Substitutions in a minibinder against a DUF7674 family protein

The starting design is a 65-residue minibinder that lays its second and third helices, and the loop between them, against a largely helical surface of a DUF7674 family protein from Bacillales. All structures and binding effects described here, however plausible, are computed rather than measured.

Target sequence: MIQKHEVIDLFLSACPSYKERWLHFVSETYDDSEEHLPYIDVSDFAQHVDELYQQQKLTEFPMIFEVLEMLHINGDDYVKELTTIGFLESLQVVKFQAQLNI

Starting binder: MVSEEEVEELVKEVERLAKEAGLSKKEVRFVKKQVRSWAAAGNRSKEEIREIARRRIEGMREGSQ

Folding the sequences together gives this model.
């Protein structure tokens, strides 16, 4: 099962445009030896996703959806909660359920 | 929908809950900032923001221990 500290790397893989923001965020938020706080990390990513949506930059969204599904299915209990309460609840403009094309 | 007075009331409540949960100064500052951001977006009621904040505080507490 996917564990809490693996989550942000999966988002980075799905969303390469986040890398620059991520490096800046880390430099401002943590010292070199400090353990990362998953709720803070995924909330910053959620802001990036909201900004992409507002700018109509949607090319990375399919892979972001794939990661969200994988986290929901294959995450441990903590990761499943982090995905919903940490990431999805942090989104202010993006409604992923409404964005799915079926 | 959430007035400025309601936002400040909610931020104080969330700060208290976060401190009682044993969250660090960084974590408390983060949760307060999130409450303000959610209120500013205007797409959630005061009660929705309170509930999300409570669940987030609990999740952060579990991850910090």
């Amino acid at each position: 099962m996917i564990q809490k500290h693996e989550v942000i790397d999966l988002f980075l893989s799905a969303c390469p445009s986040y890398k620059e923001r991520w490096l800046h965020f880390v430099s401002e938020t943590y010292d070199d030896s400090e353990e990362h706080l998953p709720y803070i990390d995924v909330s910053d990513f959620a802001q990036h996703v909201d900004e992409l949506y507002q700018q109509q930059k949607l090319t990375e969204f399919p892979m972001i959806f794939e990661v969200l599904e994988m986290l929901h299915i294959n995450g441990d209990d903590y990761v499943k909660e982090l995905t919903t309460i940490g990431f999805l609840e942090s989104l202010q403009v993006v409604k992923f359920q409404a964005q799915l094309n079926i | 929908m959430v007035s400025e007075e309601e936002v400040e009331e909610l931020v104080k409540e969330v700060e208290r809950l976060a401190k009682e949960a044993g969250l660090s100064k960084k974590e408390v500052r983060f949760v307060k900032k999130q409450v303000r951001s959610w209120a500013a977006a205007g797409n959630r009621s005061k009660e929705e923001i309170r509930e999300i904040a409570r669940r987030r505080i609990e999740g952060m507490r579990e991850g910090s221990q």

On binder helix 2, K26, E27 and F30 cover target L37, Y39 and I40. The binder loop meets target E89 to Q92, and helix 3 rests on target Y39, I85 and E89. Each mutant is compared with the parent, meaning the best design so far.

The first mutant combines A41K and M60Q. A41, on helix 2, grazes target Q92, while M60, on helix 3, lies against target Y39. With these substitutions, the binder likely ranks far above the parent, and both are carried forward. K41 contacts target Q92 and hydrogen-bonds to the L91 backbone, and Q60 stays on target Y39. Added polar contacts may help, although neither substitution is tested alone.

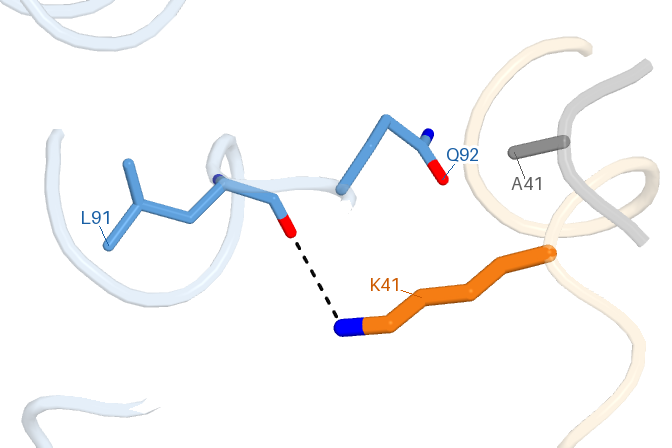
A41K beside target L91 and Q92, with the old side chain gray, the new one orange and target residues blue. The close-ups each come from a single predicted structure, whose polar contacts are dashed; the text counts only contacts that most of the models share.

Next come K25E, R56M and E62K. K25 has no stable partner, R56 hydrogen-bonds to target S43, S90 and the Y39 backbone, and E62 touches target Y78. The expectation is that this set strengthens binding, so it becomes the parent. M56 settles against target Y39 and I85, K62 keeps target Y78, and E25 remains free. Methionine may suit these nonpolar neighbors better than arginine, and lysine may suit the nearby acidic target E81.

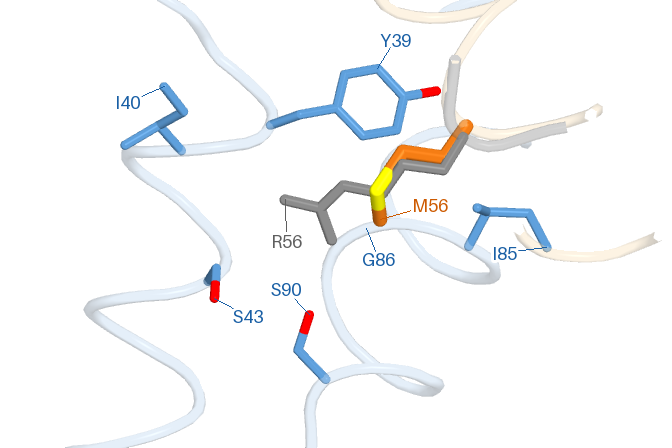
R56M among target Y39, S43, I85 and S90.

E27K, W38H and I52M replace residues touching target L37, E89, and the I85/E89 pair, respectively. This mutant is dropped, as it is predicted to bind worse. The binder shifts, and K27 takes over the salt bridge to target E34 from K26. A second lysine may draw helix 2 out of register.

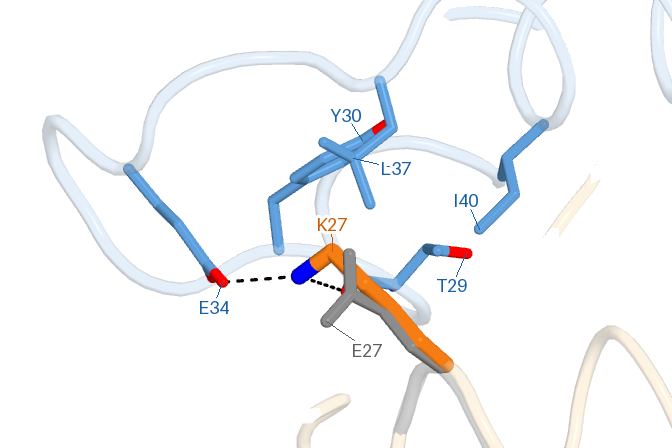
E27K near target T29, Y30, E34 and L37, with the binders superposed.

K26E, E27P and Q60N are tried together. K26 pairs with target E34, hydrogen-bonds to the T29 backbone and lies across L37 and I40; binder E27 and Q60 touch target L37 and Y39, respectively. The resulting binder likely ranks far below the parent. In a shifted pose, E26 sits against target E28 and T29. Charge reversal probably removes an anchor, and proline may strain the helix.

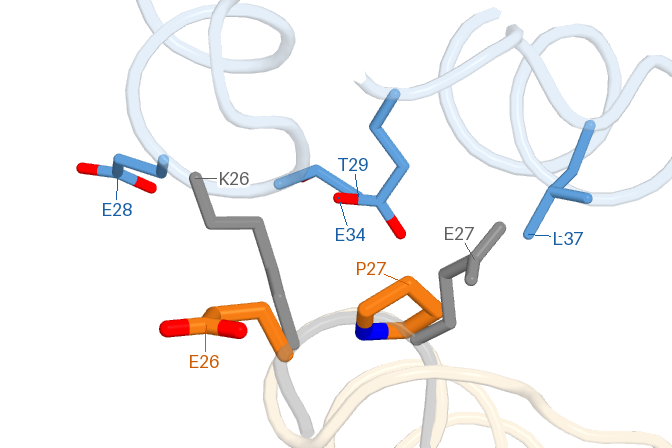
K26E and E27P near target E28, T29, E34 and L37, with the binders superposed.

K26E is then joined by N43I and R55K. N43, in the loop, touches target V94, while R55, on helix 3, pairs with target E81 and leans on I85. These substitutions are expected to weaken binding greatly. No reliable binding arrangement emerges, so contacts cannot explain the result, though repulsion between E26 and target E34 is plausible.

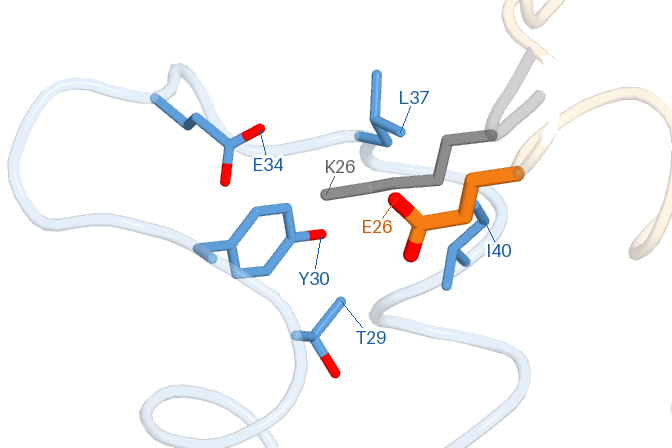
K26E with target T29, E34, L37 and I40.

Another mutant carries K26R, K41S, R44F and R55K. K26, R44 and R55 form salt bridges with target E34, E89 and E81, respectively, and K41 bonds to the target backbone at E89 and L91. It is discarded, with far worse predicted binding. Its placement is uncertain, and keeping positive charge at binder positions 26 and 55 is evidently not enough in this combination.

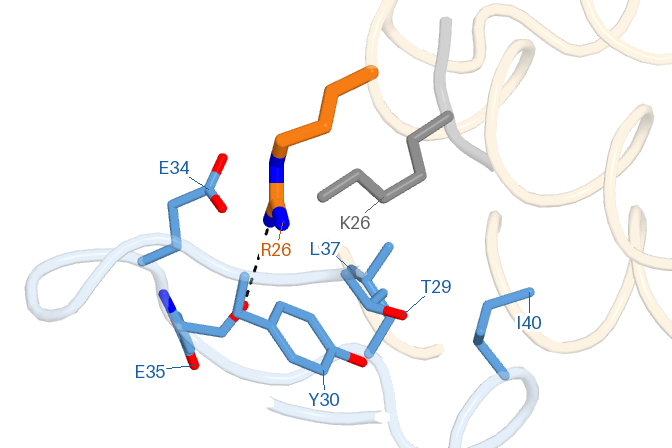
K26R with target T29, E34, E35 and L37.

F30H, S37W, R55K and M56Q span both contact helices. F30 covers target Y39, I40 and S43, S37 hydrogen-bonds to target Q92, and R55 and M56 both touch target I85. With these changes, the binder likely falls far below the parent. H30 retains only target I40, Q56 bonds to the target I85 backbone, and W37 reaches target Q47 and D50. New polar contacts apparently fail to repay the lost hydrophobic packing.

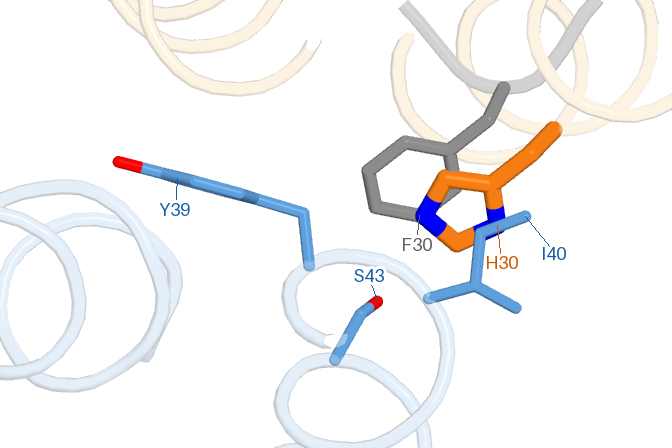
F30H against target Y39, I40 and S43.

E27A, F30Y and N43R alter the residues resting on target L37, the Y39/I40 patch and V94, respectively. The prediction is that they sharply weaken binding. The binder moves, Y30 hydrogen-bonds to target D44, R43 pairs with target D50, and K26 leaves target E34. The added hydroxyl and charge may favor a displaced position.

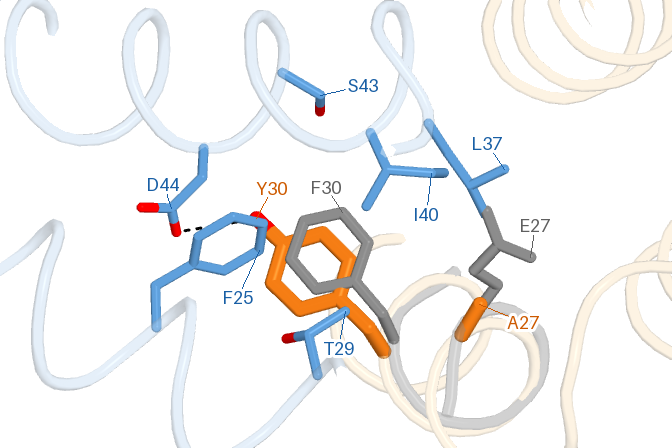
F30Y and E27A near target F25, L37, I40 and D44, with the binders superposed.

V7A, W38F, K41A and S45T follow. V7, on helix 1, and S45, in the loop, make no lasting target contact. W38 lies on target E89, and both W38 and K41 hydrogen-bond to the target backbone. This mutant is kept as the new parent, being predicted to bind better. F38 still covers target E89, A41 disengages, and R44 gains a bond to the target E89 backbone. The contacts do not clearly explain the gain, but K41 is dispensable in this setting.

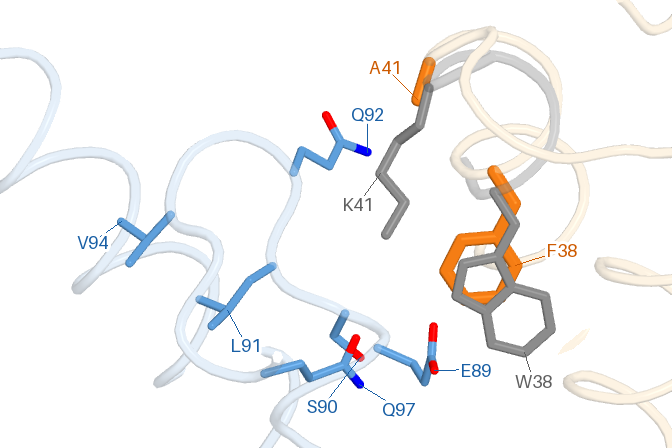
K41A and W38F beside target E89, S90, L91 and Q92.

K26R, R44F, M56I and G59V are made on this parent. K26 and R44 pair with target E34 and E89, M56 touches target I85, and the G59 backbone bonds to target Y78. So altered, the binder likely ranks far lower. The modelled complex is too uncertain to interpret, though beta-branched isoleucine and valine could disfavor helix 3.

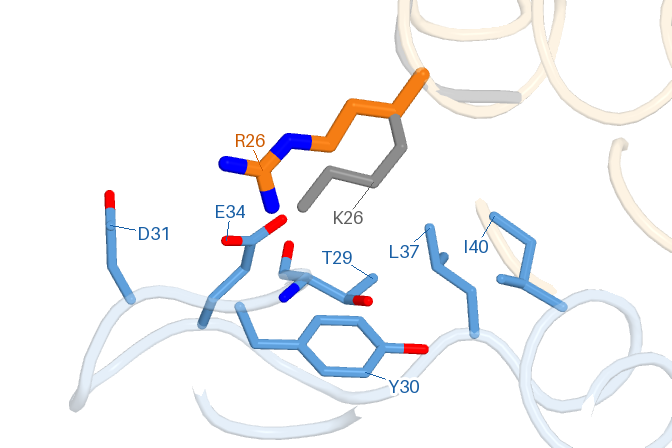
K26R overlaid on the parent pose, near target T29, D31, E34 and L37.

Q34V and R44H change two polar contacts: Q34 hydrogen-bonds to target S90, and R44 holds both the side chain and backbone of target E89. The pair is expected to weaken binding severely. No dependable pose is found. Valine has no side-chain hydrogen-bonding group and histidine is short and mostly neutral, so both contacts may be lost.

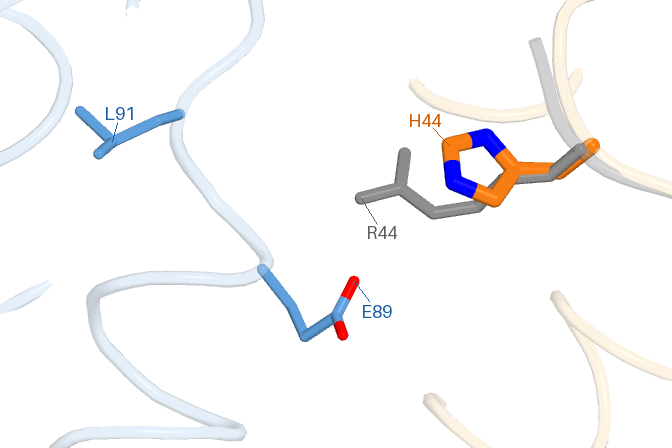
R44H overlaid on the parent pose, beside target E89 and L91.

Q34K, R44Q and R55E replace the partners of target S90, E89 and E81, respectively. The mutant is set aside, with much poorer computed binding. K34 bonds to target S43 and S90, but Q44 finds no stable partner and E55 retains only target I85. Losing two arginine salt bridges probably outweighs a new one between K62 and target E81.

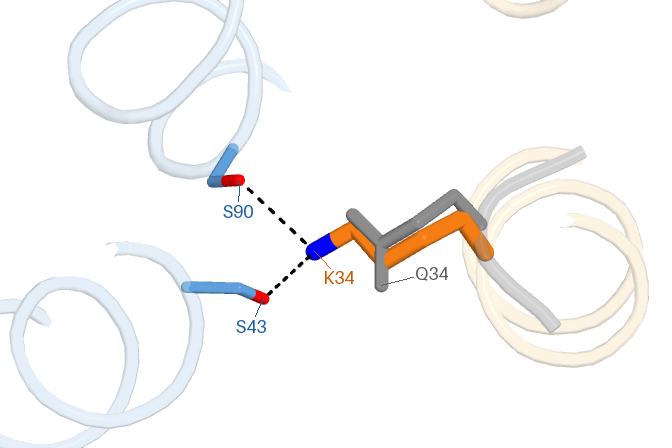
Q34K with target S43 and S90.

E27K, F30M, I52F and G59S affect contacts with target L37, the Y39/I40 patch, E89 and Y78, respectively. With all four, the binder likely stands far below the parent. It shifts, placing M30 on target F25 and T29, and K27 again takes target E34 from K26. The repetition suggests competition between the lysines, although the other substitutions may contribute.

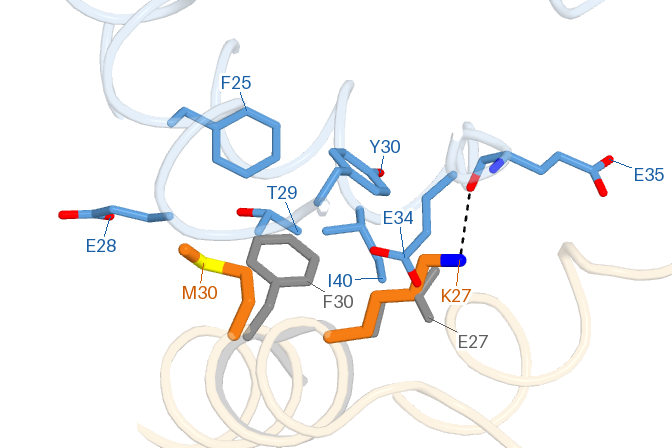
F30M and E27K near target F25, T29, E34 and I40, with the binders superposed.

The next mutant has E20K, K26E, R44F and R55N. E20, on helix 1, has no regular target contact, whereas the others bridge to target E34, E89 and E81. Binding is expected to weaken greatly. The binder adopts a different pose, with E26 near the like-charged target E34 and F44 on target D50. Lost charge complementarity is the likely cause.

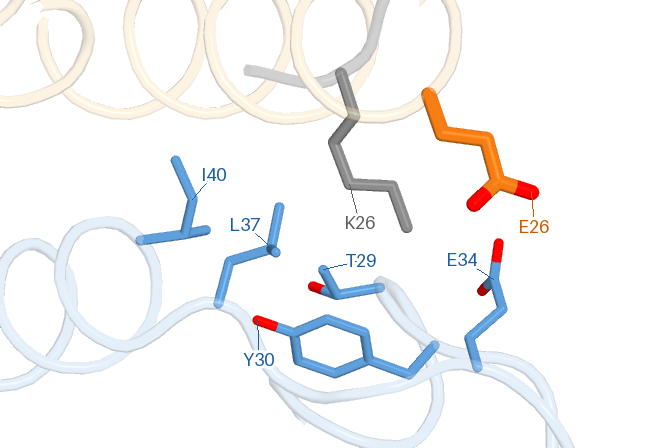
K26E near target T29, Y30, E34 and L37.

E27S, F30W and R55E change the residues meeting target L37, the Y39/I40 patch and the E81/I85 pair. This mutant is dropped for far worse predicted binding. W30 keeps the patch and adds a hydrogen bond to target S43, but S27 only brushes the target and E55 loses the bridge to target E81. The cost may therefore lie outside the aromatic substitution.

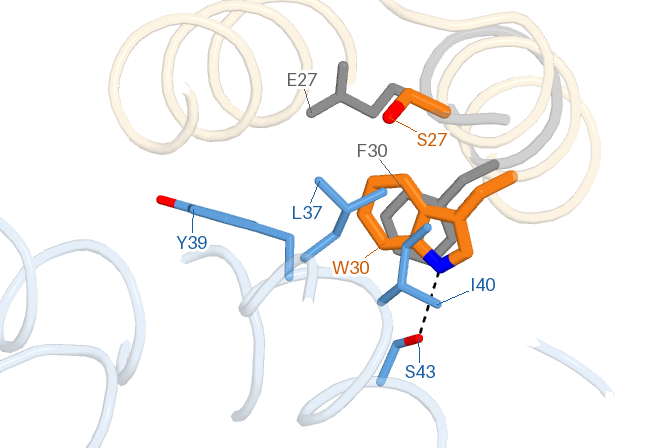
F30W and E27S against target L37, Y39, I40 and S43.

E27M and R44F put hydrophobic side chains where charged ones meet target L37 and E89. With this pair, the binder likely ranks far beneath the parent. M27 reaches target Y39 and I40, but F44 scarcely reaches the target, and hydrogen bonds to target Q92 and Y78 disappear. Phenylalanine presumably cannot replace the polar grip of arginine.

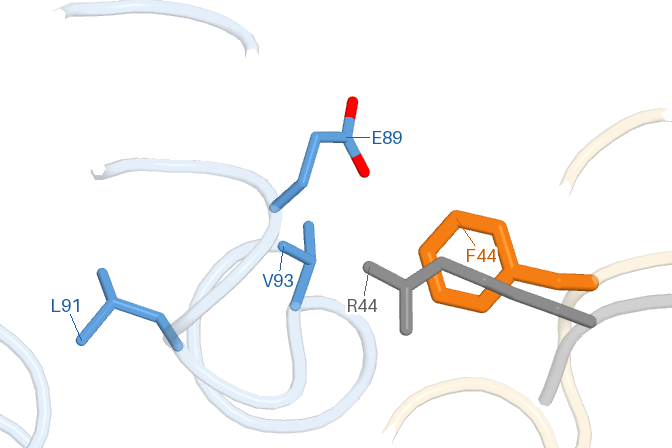
R44F beside target E89, L91 and V93.

F30P and R44Y replace the ring on target Y39 and I40 and the arginine on target E89. The expected effect is a large loss of binding. The binder docks differently, with P30 on target T29, L37 and I40, and Y44 bonded to target D50. Proline may distort helix 2, and tyrosine cannot form the salt bridge.

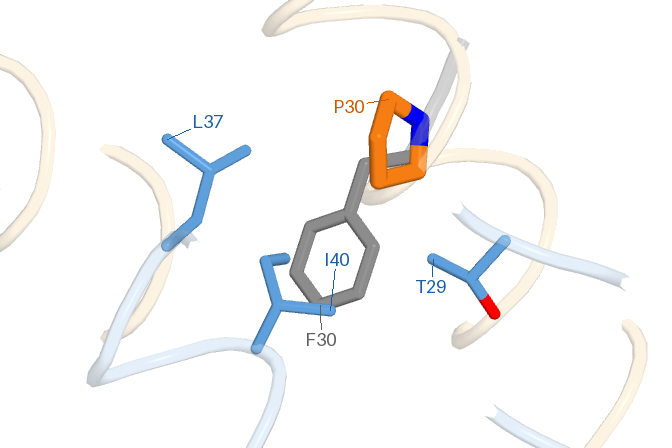
F30P near target T29, L37 and I40, with the binders superposed.

Q34R and R55L alter the hydrogen-bond partner of target S90 and the salt-bridge partner of target E81. The mutant is rejected, as its modelled binding is far worse. It has no well-defined placement, so crowding by R34 and loss of the salt bridge remain conjectures.

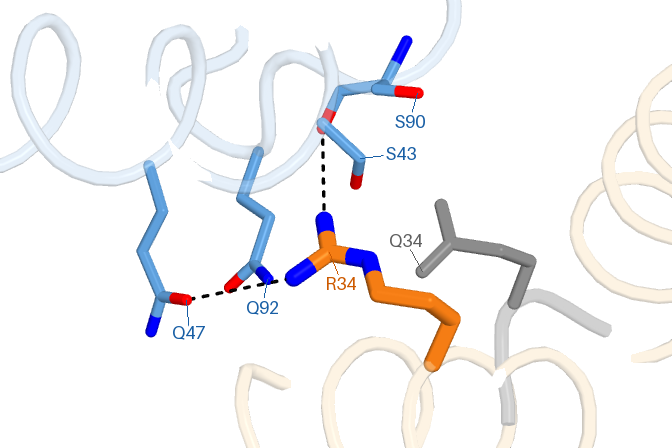
Q34R among target S43, Q47, S90 and Q92.

E27Q and K33Q neutralize two helix 2 residues, of which E27 rests on target L37 and K33 just skims target Q47. With both, the binder likely ranks far below the parent. The pose slips, Q27 hydrogen-bonds to target E34, and K26 switches to target D31. The negative charge of E27 may normally help keep target E34 directed toward K26.

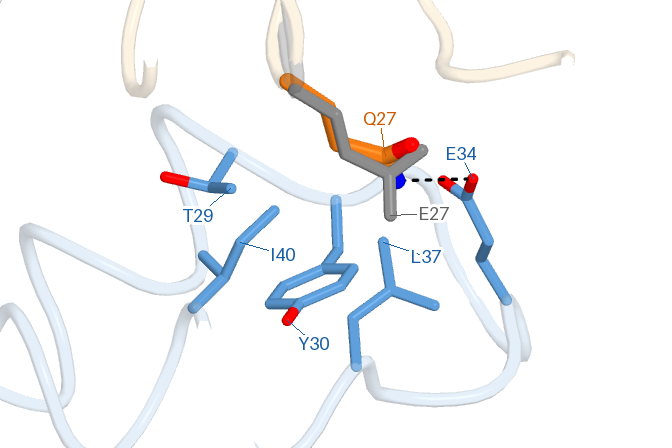
E27Q near target T29, E34 and L37, with the binders superposed.

The best design overall is the ninth mutant, which is predicted to bind far better than the start and has a confidently modelled interface. It carries V7A, K25E, W38F, S45T, R56M, M60Q and E62K, with position 41 back to alanine.

Final binder: MVSEEEAEELVKEVERLAKEAGLSEKEVRFVKKQVRSFAAAGNRTKEEIREIARRMIEGQRKGSQ

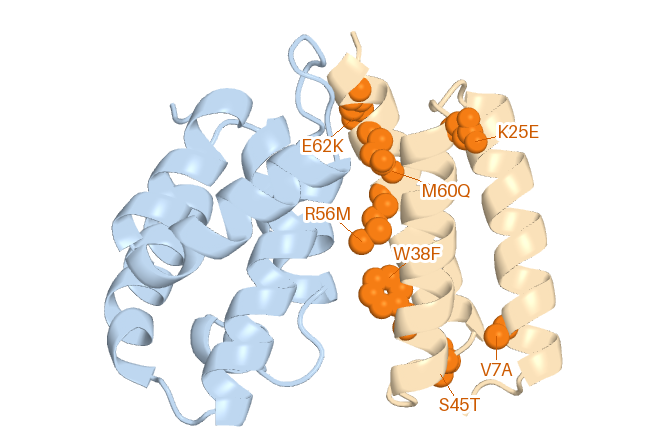
The final complex, with the target pale blue, the binder pale orange and side chains that differ from the start as orange spheres.

The predictions favor a binder that meets three target glutamates with long, positive side chains: K26 for target E34, R44 for target E89 and R55 for target E81. They also favor nonpolar packing, with F30 on target Y39 and I40, M56 on target I85, and F38 and I52 alongside target E89. Neutral polar Q34 and S37 supply hydrogen bonds to target S90 and Q92, while Q60 and K62 rest on target Y39 and Y78. An acidic residue at binder position 27 appears to preserve the register of helix 2.

Because every mutant combines substitutions, these assignments are inferences. With that limit, the predictions disfavor replacing any of the three basic anchors, removing the charge of E27, exchanging F30 or Q34, or putting proline in helix 2. Extra contacts bring no predicted benefit in the mutants that displace the binder or give up those salt bridges.